The target was a GmrSD restriction endonuclease N-terminal domain-containing protein from Gammaproteobacteria, and the sequence used may cover only one domain.

Target sequence: MINLDEFKPPYEVYIDKSTIYHFLSLNNEGALNFDQPYQRAYEWETKEQQAFLNSLLAGHDIGKVAVSAHETNPHLINVVDGKQRLTTGLKFFAGELPFLHEGKEWFFNNPKHFSLPDQRELKKRTLTQAMLAYKSGKGVSLVDQVDYFERINYSGKPLPKEHFEKLQVLRTQIEA

The site comprised neighboring strands, one side of a helix and nearby loops. The binder, a 112-residue nanobody (VHH), met it with all three CDRs and part of its framework.

Starting nanobody: EVQLVESGGGLVQAGGSLRLSCVASGITSGLRLAAWYRQPPGNERDWVATITESGTDYADSVKGRFTVSRDNAKNTLYLQMNSLEPEDTATYYCWDQLRNIWGQGTLVTVSS

A model of the two together, with the target as the first chain:
């Protein structure tokens, strides 16, 4: 007989809605940490970026990000998963990445490109947020961040060999 | 927009009690992962108590004296503080960890 408790990780996952614009505010305050050792560099190129922005503009599902409070500083937040999506959205809302349409570049912060009412509407676009925390409420350790990352990234697609090998080395170093 | 407002702070004699409230507005799923922190004058913000969907936890310095609770229908977090000591003097902050939002704080002063 399966015992479901054997499959539970030592942490809880809280699902809620948030906005990329809320994360922009956090990033501007220096609260977001994107550079955990298991994270890849930002790798999205124009094709991926524009597909994401198209979904954002359309009001479609723009996906999920996973975060955890920093282990000792509650003002800092680790981005555990969703770095590519979140970074792309942040670049757009910061006016650094344009939407490409009809041979033109359209920048979020230009009122001649996006009217002020439309800017307000786009700021309200939601995404799914997963918050990782221990039962005590503490943000999860690096080992458990890696555990979560592996679970969600193996559920549909294999990681590139180099990235998978990096995670296994990192996990061995953390667990030693 | 989510906002947290603390209330219930004040001046109290040692041995007394206070009940703090933190009312959240603009939320739909409740205060599912939340905490109380406190900042004594001139010091860092220290963890006091946490309430999660799995239960509660407390800093050693307040165990047995403080009780955290919530009322989901009112989107309100509470901190019942009993047997107060001068060392409990601090500004008390409510934290909605799930949304990464802090309240403005409410001052508690415990006189000897």
């Amino acid at each position: 007989m399966i015992n479901l408790d054997e499959f539970k990780p030592p942490y809880e996952v809280y699902i809620d809605k948030s906005t990329i614009y809320h994360f922009l505010s956090l990033n501007n305050e220096g609260a977001l940490n994107f550079d955990q050792p298991y994270q890849r560099a930002y790798e999205w190129e124009t094709k991926e970026q524009q597909a994401f922005l198209n979904s954002l503009l359309a009001g479609h599902d723009i996906g999920k990000v996973a975060v955890s409070a920093h282990e000792t500083n509650p003002h800092l937040i680790n981005v555990v998963d969703g770095k590519q999506r979140l970074t792309t959205g942040l670049k757009f809302f910061a006016g650094e990445l344009p939407f490409l349409h009809e041979g033109k570049e359209w920048f979020f912060n230009n009122p001649k490109h996006f009217s002020l009412p439309d800017q307000r509407e786009l700021k309200k676009r939601t995404l799914t947020q997963a918050m990782l925390a221990y039962k005590s409420g503490k943000g999860v350790s690096l080992v458990d961040q890696v555990d979560y990352f592996e679970r969600i990234n193996y559920s549909g697609k294999p990681l590139p060999k180099e990235h998978f090998e990096k995670l296994q080395v990192l996990r061995t170093q953390i667990e030693a | 927009e989510v906002q947290l407002v603390e209330s219930g702070g004040g001046l109290v004699q040692a041995g007394g009690s206070l009940r703090l409230s933190c009312v959240a507005s603009g939320i739909t799923s409740g205060l599912r992962l939340a905490a109380w922190y406190r900042q004594p004058p001139g010091n860092e913000r220290d963890w006091v108590a946490t309430i999660t969907e799995s239960g509660t936890d407390y800093a050693d310095s307040v165990k047995g004296r403080f009780t955290v609770s919530r009322d989901n229908a009112k989107n309100t977090l509470y901190l019942q503080m009993n047997s107060l000591e001068p060392e409990d003097t601090a500004t008390y902050y409510c934290w909605d960890q799930l949304r990464n939002i802090w309240g403005q704080g409410t001052l508690v002063t415990v006189s000897s």

Residues are numbered sequentially along each chain, not by an antibody scheme. All structures and binding outcomes were computed, and none was tested experimentally. Each variant was built on and compared with the baseline, the best design up to that point. All swaps were in the nanobody.

## Variant 1: L98I/N100D

These CDR3 swaps were predicted to weaken binding. L98 had lain against target Y14, D16 and M131, whereas isoleucine retained only Y14 and the backbone hydrogen bond to Q129. N100 had reached target L26 and I77, and aspartate lost L26. A charge probably suited these nonpolar neighbors poorly. Nanobody R32 gained a salt bridge to target D16, which did not compensate.

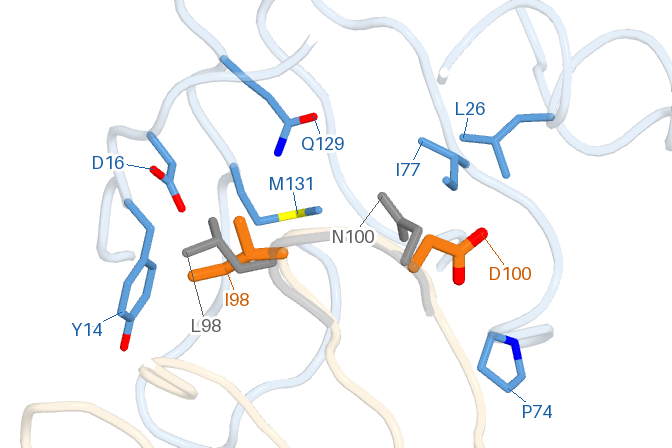
L98I/N100D near target Y14, D16, L26, I77 and M131, with old side chains in gray, new ones in orange and target residues in blue. Throughout, dashed lines are the polar contacts of just the one model drawn; the text follows the consensus of the predictions, so the two can differ.

## Variant 2: L33G/I101T

Predicted affinity decreased sharply, and the nanobody could no longer be placed reliably. In the baseline, L33 of CDR1 had rested on target Y14 and A133, and I101 of CDR3 on target H22. Both swaps removed nonpolar surface, glycine most drastically, but their effects could not be separated.

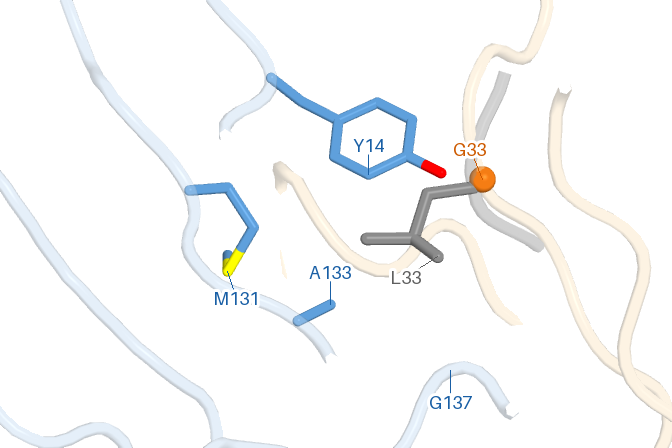
L33G, laid onto the earlier design's pose, near target Y14, M131, A133 and G137.

## Variant 3: S29A/R32A

This CDR1 pair was expected to reduce affinity. S29 had hydrogen-bonded to target D16, and R32 to the backbone of target I15. Alanine side chains can form neither bond, although A32 still touched Y14. Nanobody W95 also lost target A69. The result suggested that polar contacts along this strand helped hold CDR1.

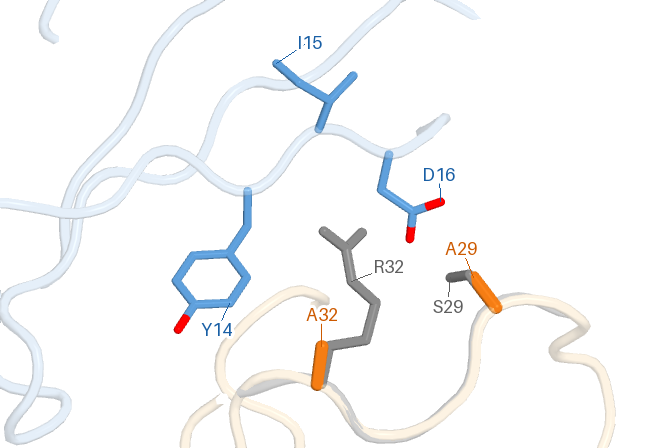
S29A/R32A beside target Y14, I15 and D16.

## Variant 4: S29E/T50I

The swaps were predicted to destabilize the complex. Glutamate gave up the S29 hydrogen bond and made no lasting contact, plausibly because target D16 repelled it. In CDR2, isoleucine extended the contact of T50 from target S136 to G137, but nanobody L33 lost target A133 and W95 lost A69.

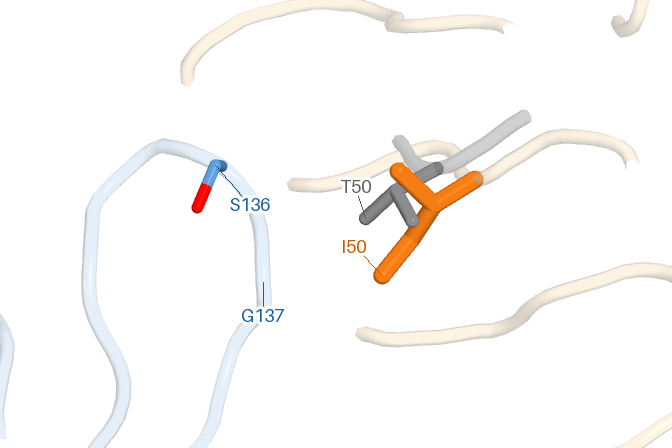
T50I beside target S136 and G137.

## Variant 5: T50S/L98R

A large decrease in predicted affinity followed, with no dependable binding pose. Serine removed only a methyl group next to target S136. Arginine put a long, charged side chain where leucine had covered target Y14 and M131. It was the likelier cause on chemical grounds, despite the nearby acidic D16.

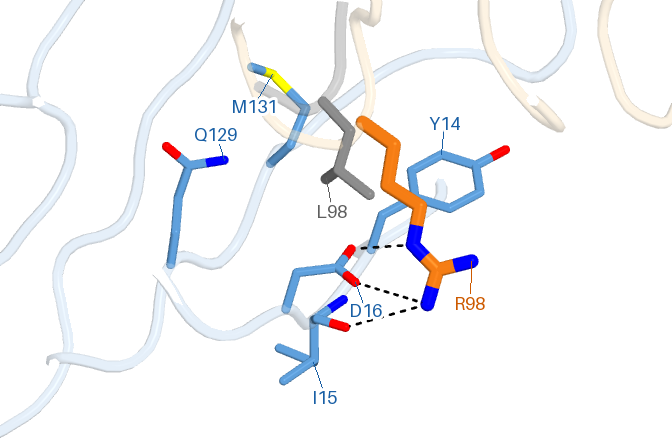
L98R among target Y14, I15, D16, Q129 and M131.

## Variant 6: E53R/N100F

Predicted affinity increased, and this variant became the baseline. In CDR2, E53 had touched target Y14 and bonded to it through its own backbone. Arginine kept these contacts and added a salt bridge to target E12 and a hydrogen bond to the V13 backbone, replacing a probable charge repulsion with attraction.

In CDR3, phenylalanine retained target L26 and I77 and also reached V67, A69 and M131, a nonpolar patch well suited to an aromatic ring. Nanobody W95 lost target A69 and P74, but the net change was favorable. Either swap, or both, could have supplied the gain.

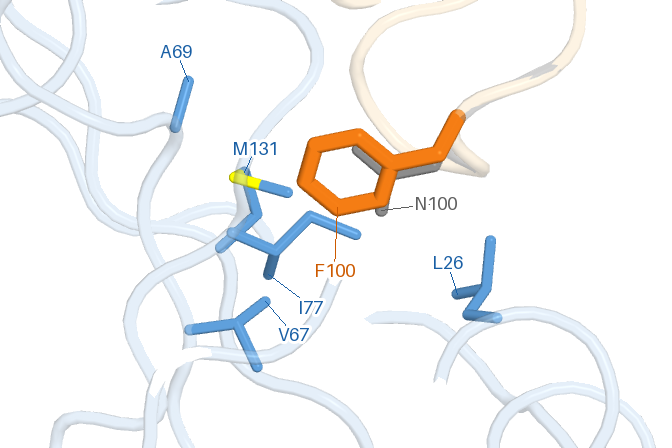
N100F among target L26, V67, A69, I77 and M131.

## Variant 7: L33S/R99L

This pair was predicted to weaken binding severely, and no reliable pose emerged. R99 in CDR3 had formed a salt bridge to target D16 and a backbone hydrogen bond to H22, and leucine could not supply the charge. Serine also removed most of the L33 surface that had met target Y14 and A133. Either loss might have sufficed.

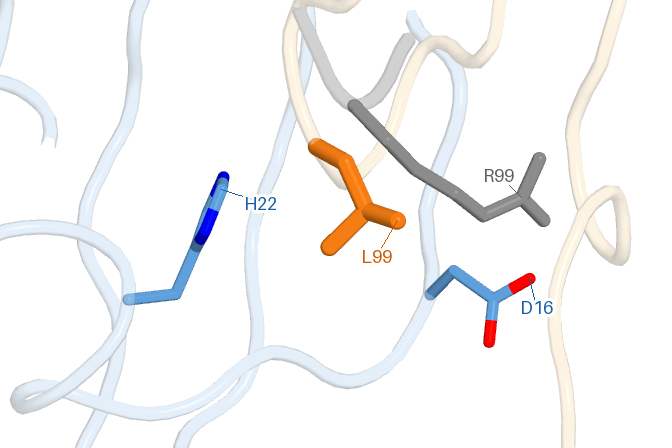
R99L near target D16 and H22.

## Variant 8: T50L/R53N

These CDR2 swaps were expected to reduce affinity. Shorter and neutral, asparagine kept the contacts with target Y14 but lost the E12 salt bridge and the V13 hydrogen bond. Leucine pressed against target S136 and G137, which T50 had only grazed, while nanobody T52 lost its bond to the target K135 backbone. As in variant 4, added bulk at position 50 came with losses elsewhere, perhaps through crowding.

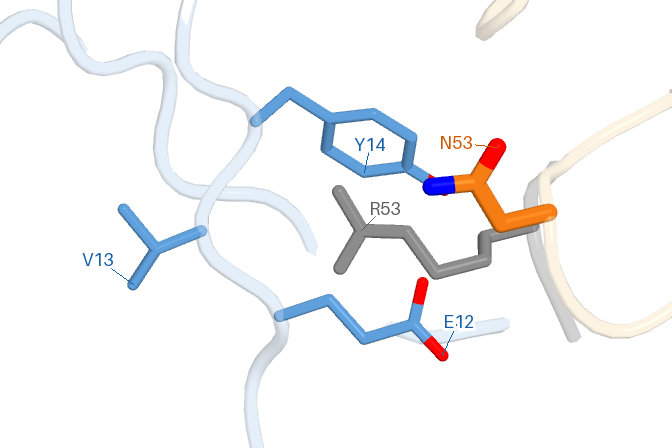
R53N beside target E12, V13 and Y14.

## Variant 9: R32Y/S54A

Predicted affinity decreased. Tyrosine stayed against target Y14 but did not reproduce the bond from R32 to the I15 backbone. In CDR2, S54 had hydrogen-bonded to target E12 in this baseline, and alanine kept only the contact with K135. Nanobody L98 regained target Y14, but this apparently did not offset the lost hydrogen bonds.

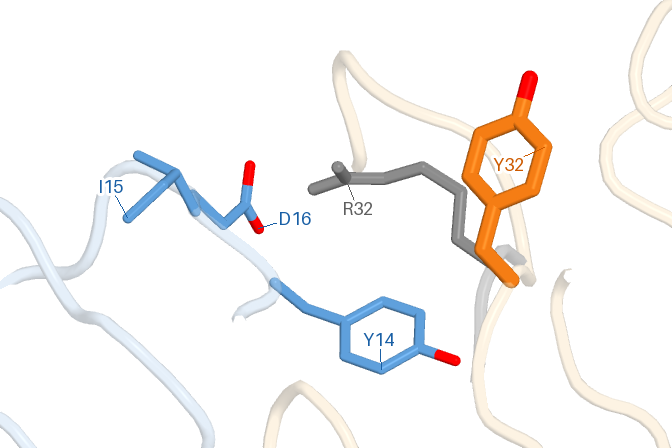
R32Y beside target Y14, I15 and D16.

## Variant 10: L33I/T52I

The two isoleucines were predicted to destabilize the complex greatly. I33 retained target Y14 but lost A133, suggesting that the shape of leucine mattered as well as its hydrophobicity. I52 lay against target K135 but lacked the hydroxyl to bond with its backbone. Added contacts from nanobody T50 to target G137 and from D57 to S136 did not make up the difference.

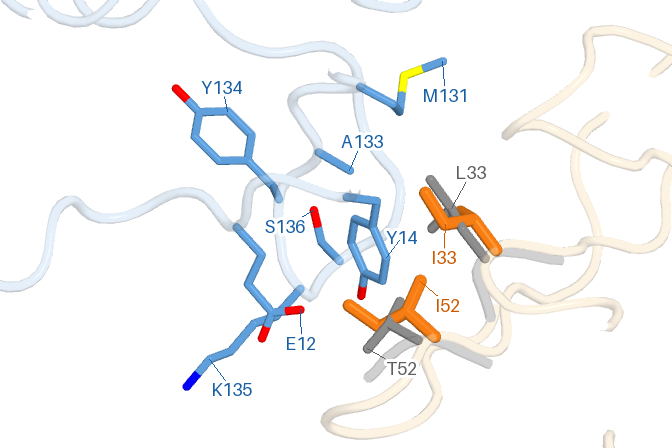
L33I/T52I near target E12, Y14, M131, A133, K135 and S136.

## Variant 11: L98F/I101N

Predicted affinity was essentially unchanged, and the baseline was retained. Phenylalanine kept target D16, M131 and the backbone bond to Q129, and spread onto Y14, I15 and Q129. Asparagine lost the faint contact that I101 had with target H22, while nanobody R53 settled against target E12. Position 98 thus appeared to accept an aromatic ring, although a gain there could have masked a loss at 101.

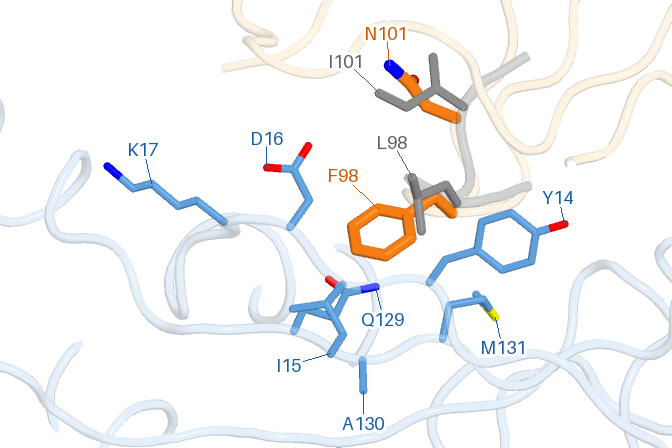
L98F/I101N near target Y14, I15, D16, Q129 and M131.

## Variant 12: T50S/D57E

These CDR2 swaps were predicted to strengthen binding, and both were carried forward. D57 had only skimmed target S136, and the longer glutamate rested against it. Serine stayed in light contact with S136 and withdrew from G137. Nanobody R53 gained packing against target E12, and W95 recovered P74. These modest changes only partly explained the gain. The tolerance of serine here further implicated L98R in variant 5, although the baselines differed.

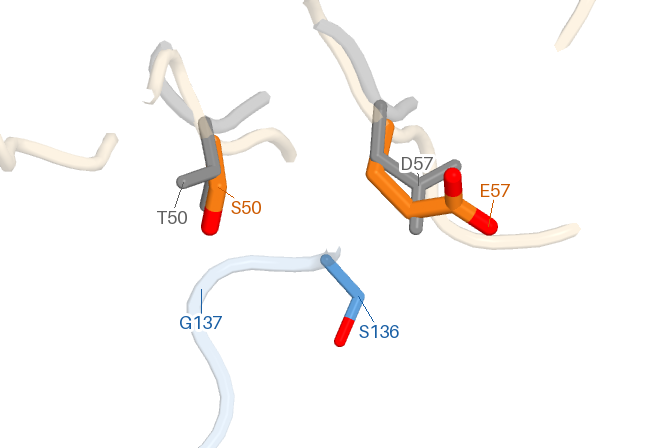
T50S/D57E beside target S136 and G137.

## Variant 13: S54P/I101V

The pair was expected to reduce affinity markedly. Proline touched target E12 and K135 but could not donate the hydrogen bond that S54 had made to E12, and its ring may have strained CDR2. The shorter valine lost target H22. Nanobody R53 and W95 also lost the contacts just gained. Since variant 11 had tolerated a change at 101, proline was the likelier cause.

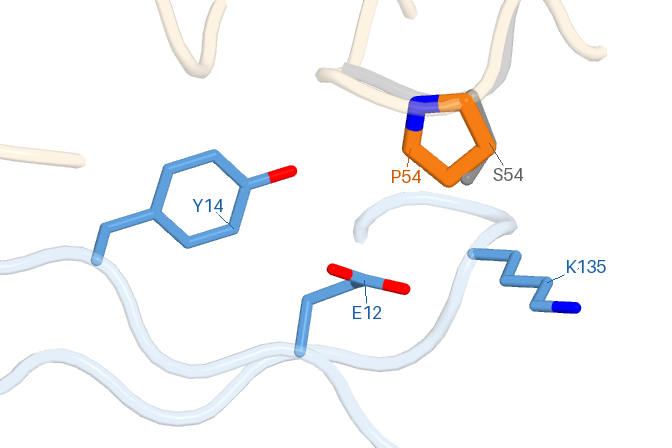
S54P beside target E12, Y14 and K135.

## Variant 14: S54G/Q97M

Predicted affinity decreased steeply. Glycine lost the S54 contacts with both target E12 and K135. In CDR3, methionine lay against target G137 but could not replace the hydrogen bond from Q97 to its backbone. Nanobody R32, L33 and Y37 lost packing against target Y14, A133 and P74, respectively, suggesting a wider loosening of the interface.

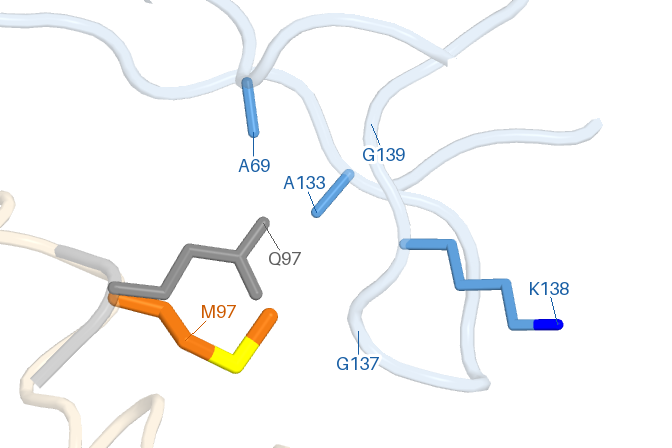
Q97M near target A69, A133, G137, K138 and G139.

## Variant 15: L33V/L98K

These swaps were predicted to destabilize the complex severely, leaving its geometry uncertain. Both leucines had rested on target Y14, with L33 also reaching A133 and L98 reaching D16 and M131. Valine was probably too short, and lysine brought charge to a largely nonpolar surface. The outcome matched earlier small residues at 33 and arginine at 98, without isolating either swap.

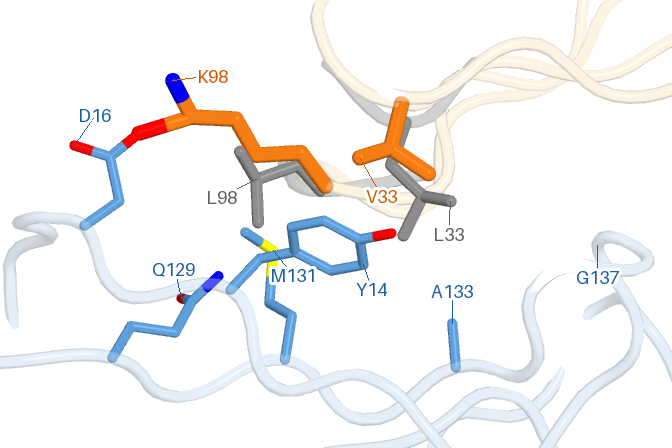
L33V/L98K near target Y14, D16, M131 and A133.

## Variant 16: S50T/Q97M

This combination was predicted to weaken binding. The restored threonine only brushed target S136 and G137. Methionine again exchanged the Q97 hydrogen bond for simple contact with G137, and nanobody L33 again lost target A133. The decrease was smaller than in variant 14, consistent with an added cost from S54G there.

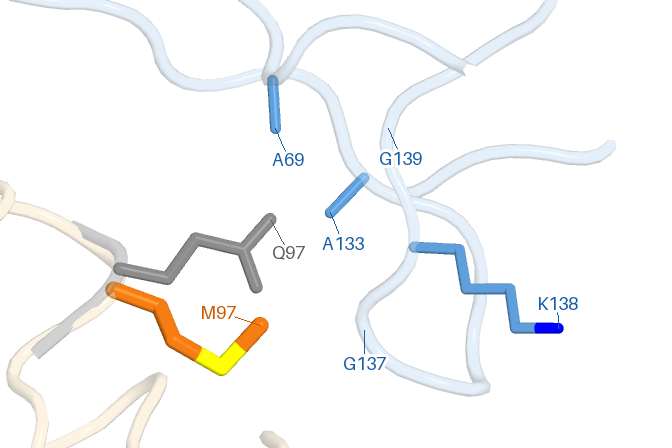
Q97M near target A69, A133 and G137 to G139.

## Final design and site preferences

The best design overall was variant 12, which carried T50S/E53R/D57E/N100F relative to the start. Its predicted affinity was higher than that of the starting nanobody, and its interface was modelled with moderate confidence.

Final nanobody: EVQLVESGGGLVQAGGSLRLSCVASGITSGLRLAAWYRQPPGNERDWVASITRSGTEYADSVKGRFTVSRDNAKNTLYLQMNSLEPEDTATYYCWDQLRFIWGQGTLVTVSS

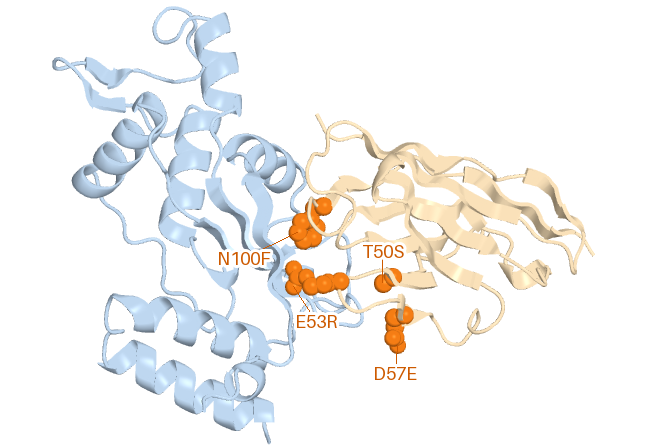
The final complex, with the target in pale blue, the nanobody in pale orange and side chains that differ from the start as orange spheres.

Because all swaps came in pairs, preferences at single positions remained inferences. The predictions favored a nonpolar center: nanobody L33 against target Y14 and A133, leucine or phenylalanine at 98 over target M131, and F100 in the patch formed by target L26, V67, A69, I77 and M131. Around it, they favored positive charge facing the target's acidic residues, with nanobody R53 near E12 and R32 and R99 near D16.

Hydrogen bonds completed the favored pattern, from nanobody S29 and S54 to target D16 and E12, and from T52 and Q97 to the target backbone at K135 and G137. A small residue at 50, together with glutamate at 57, suited the loop around target S136. Nanobody Y37, R45, W95 and W102 contacted the target's P74–H75 loop but were never varied.

The predictions argued against smaller or β-branched residues at nanobody position 33, positive charge at 98, negative charge at 29 or 100, bulk at 50, and any swap that traded a hydrogen bond for nonpolar contact alone.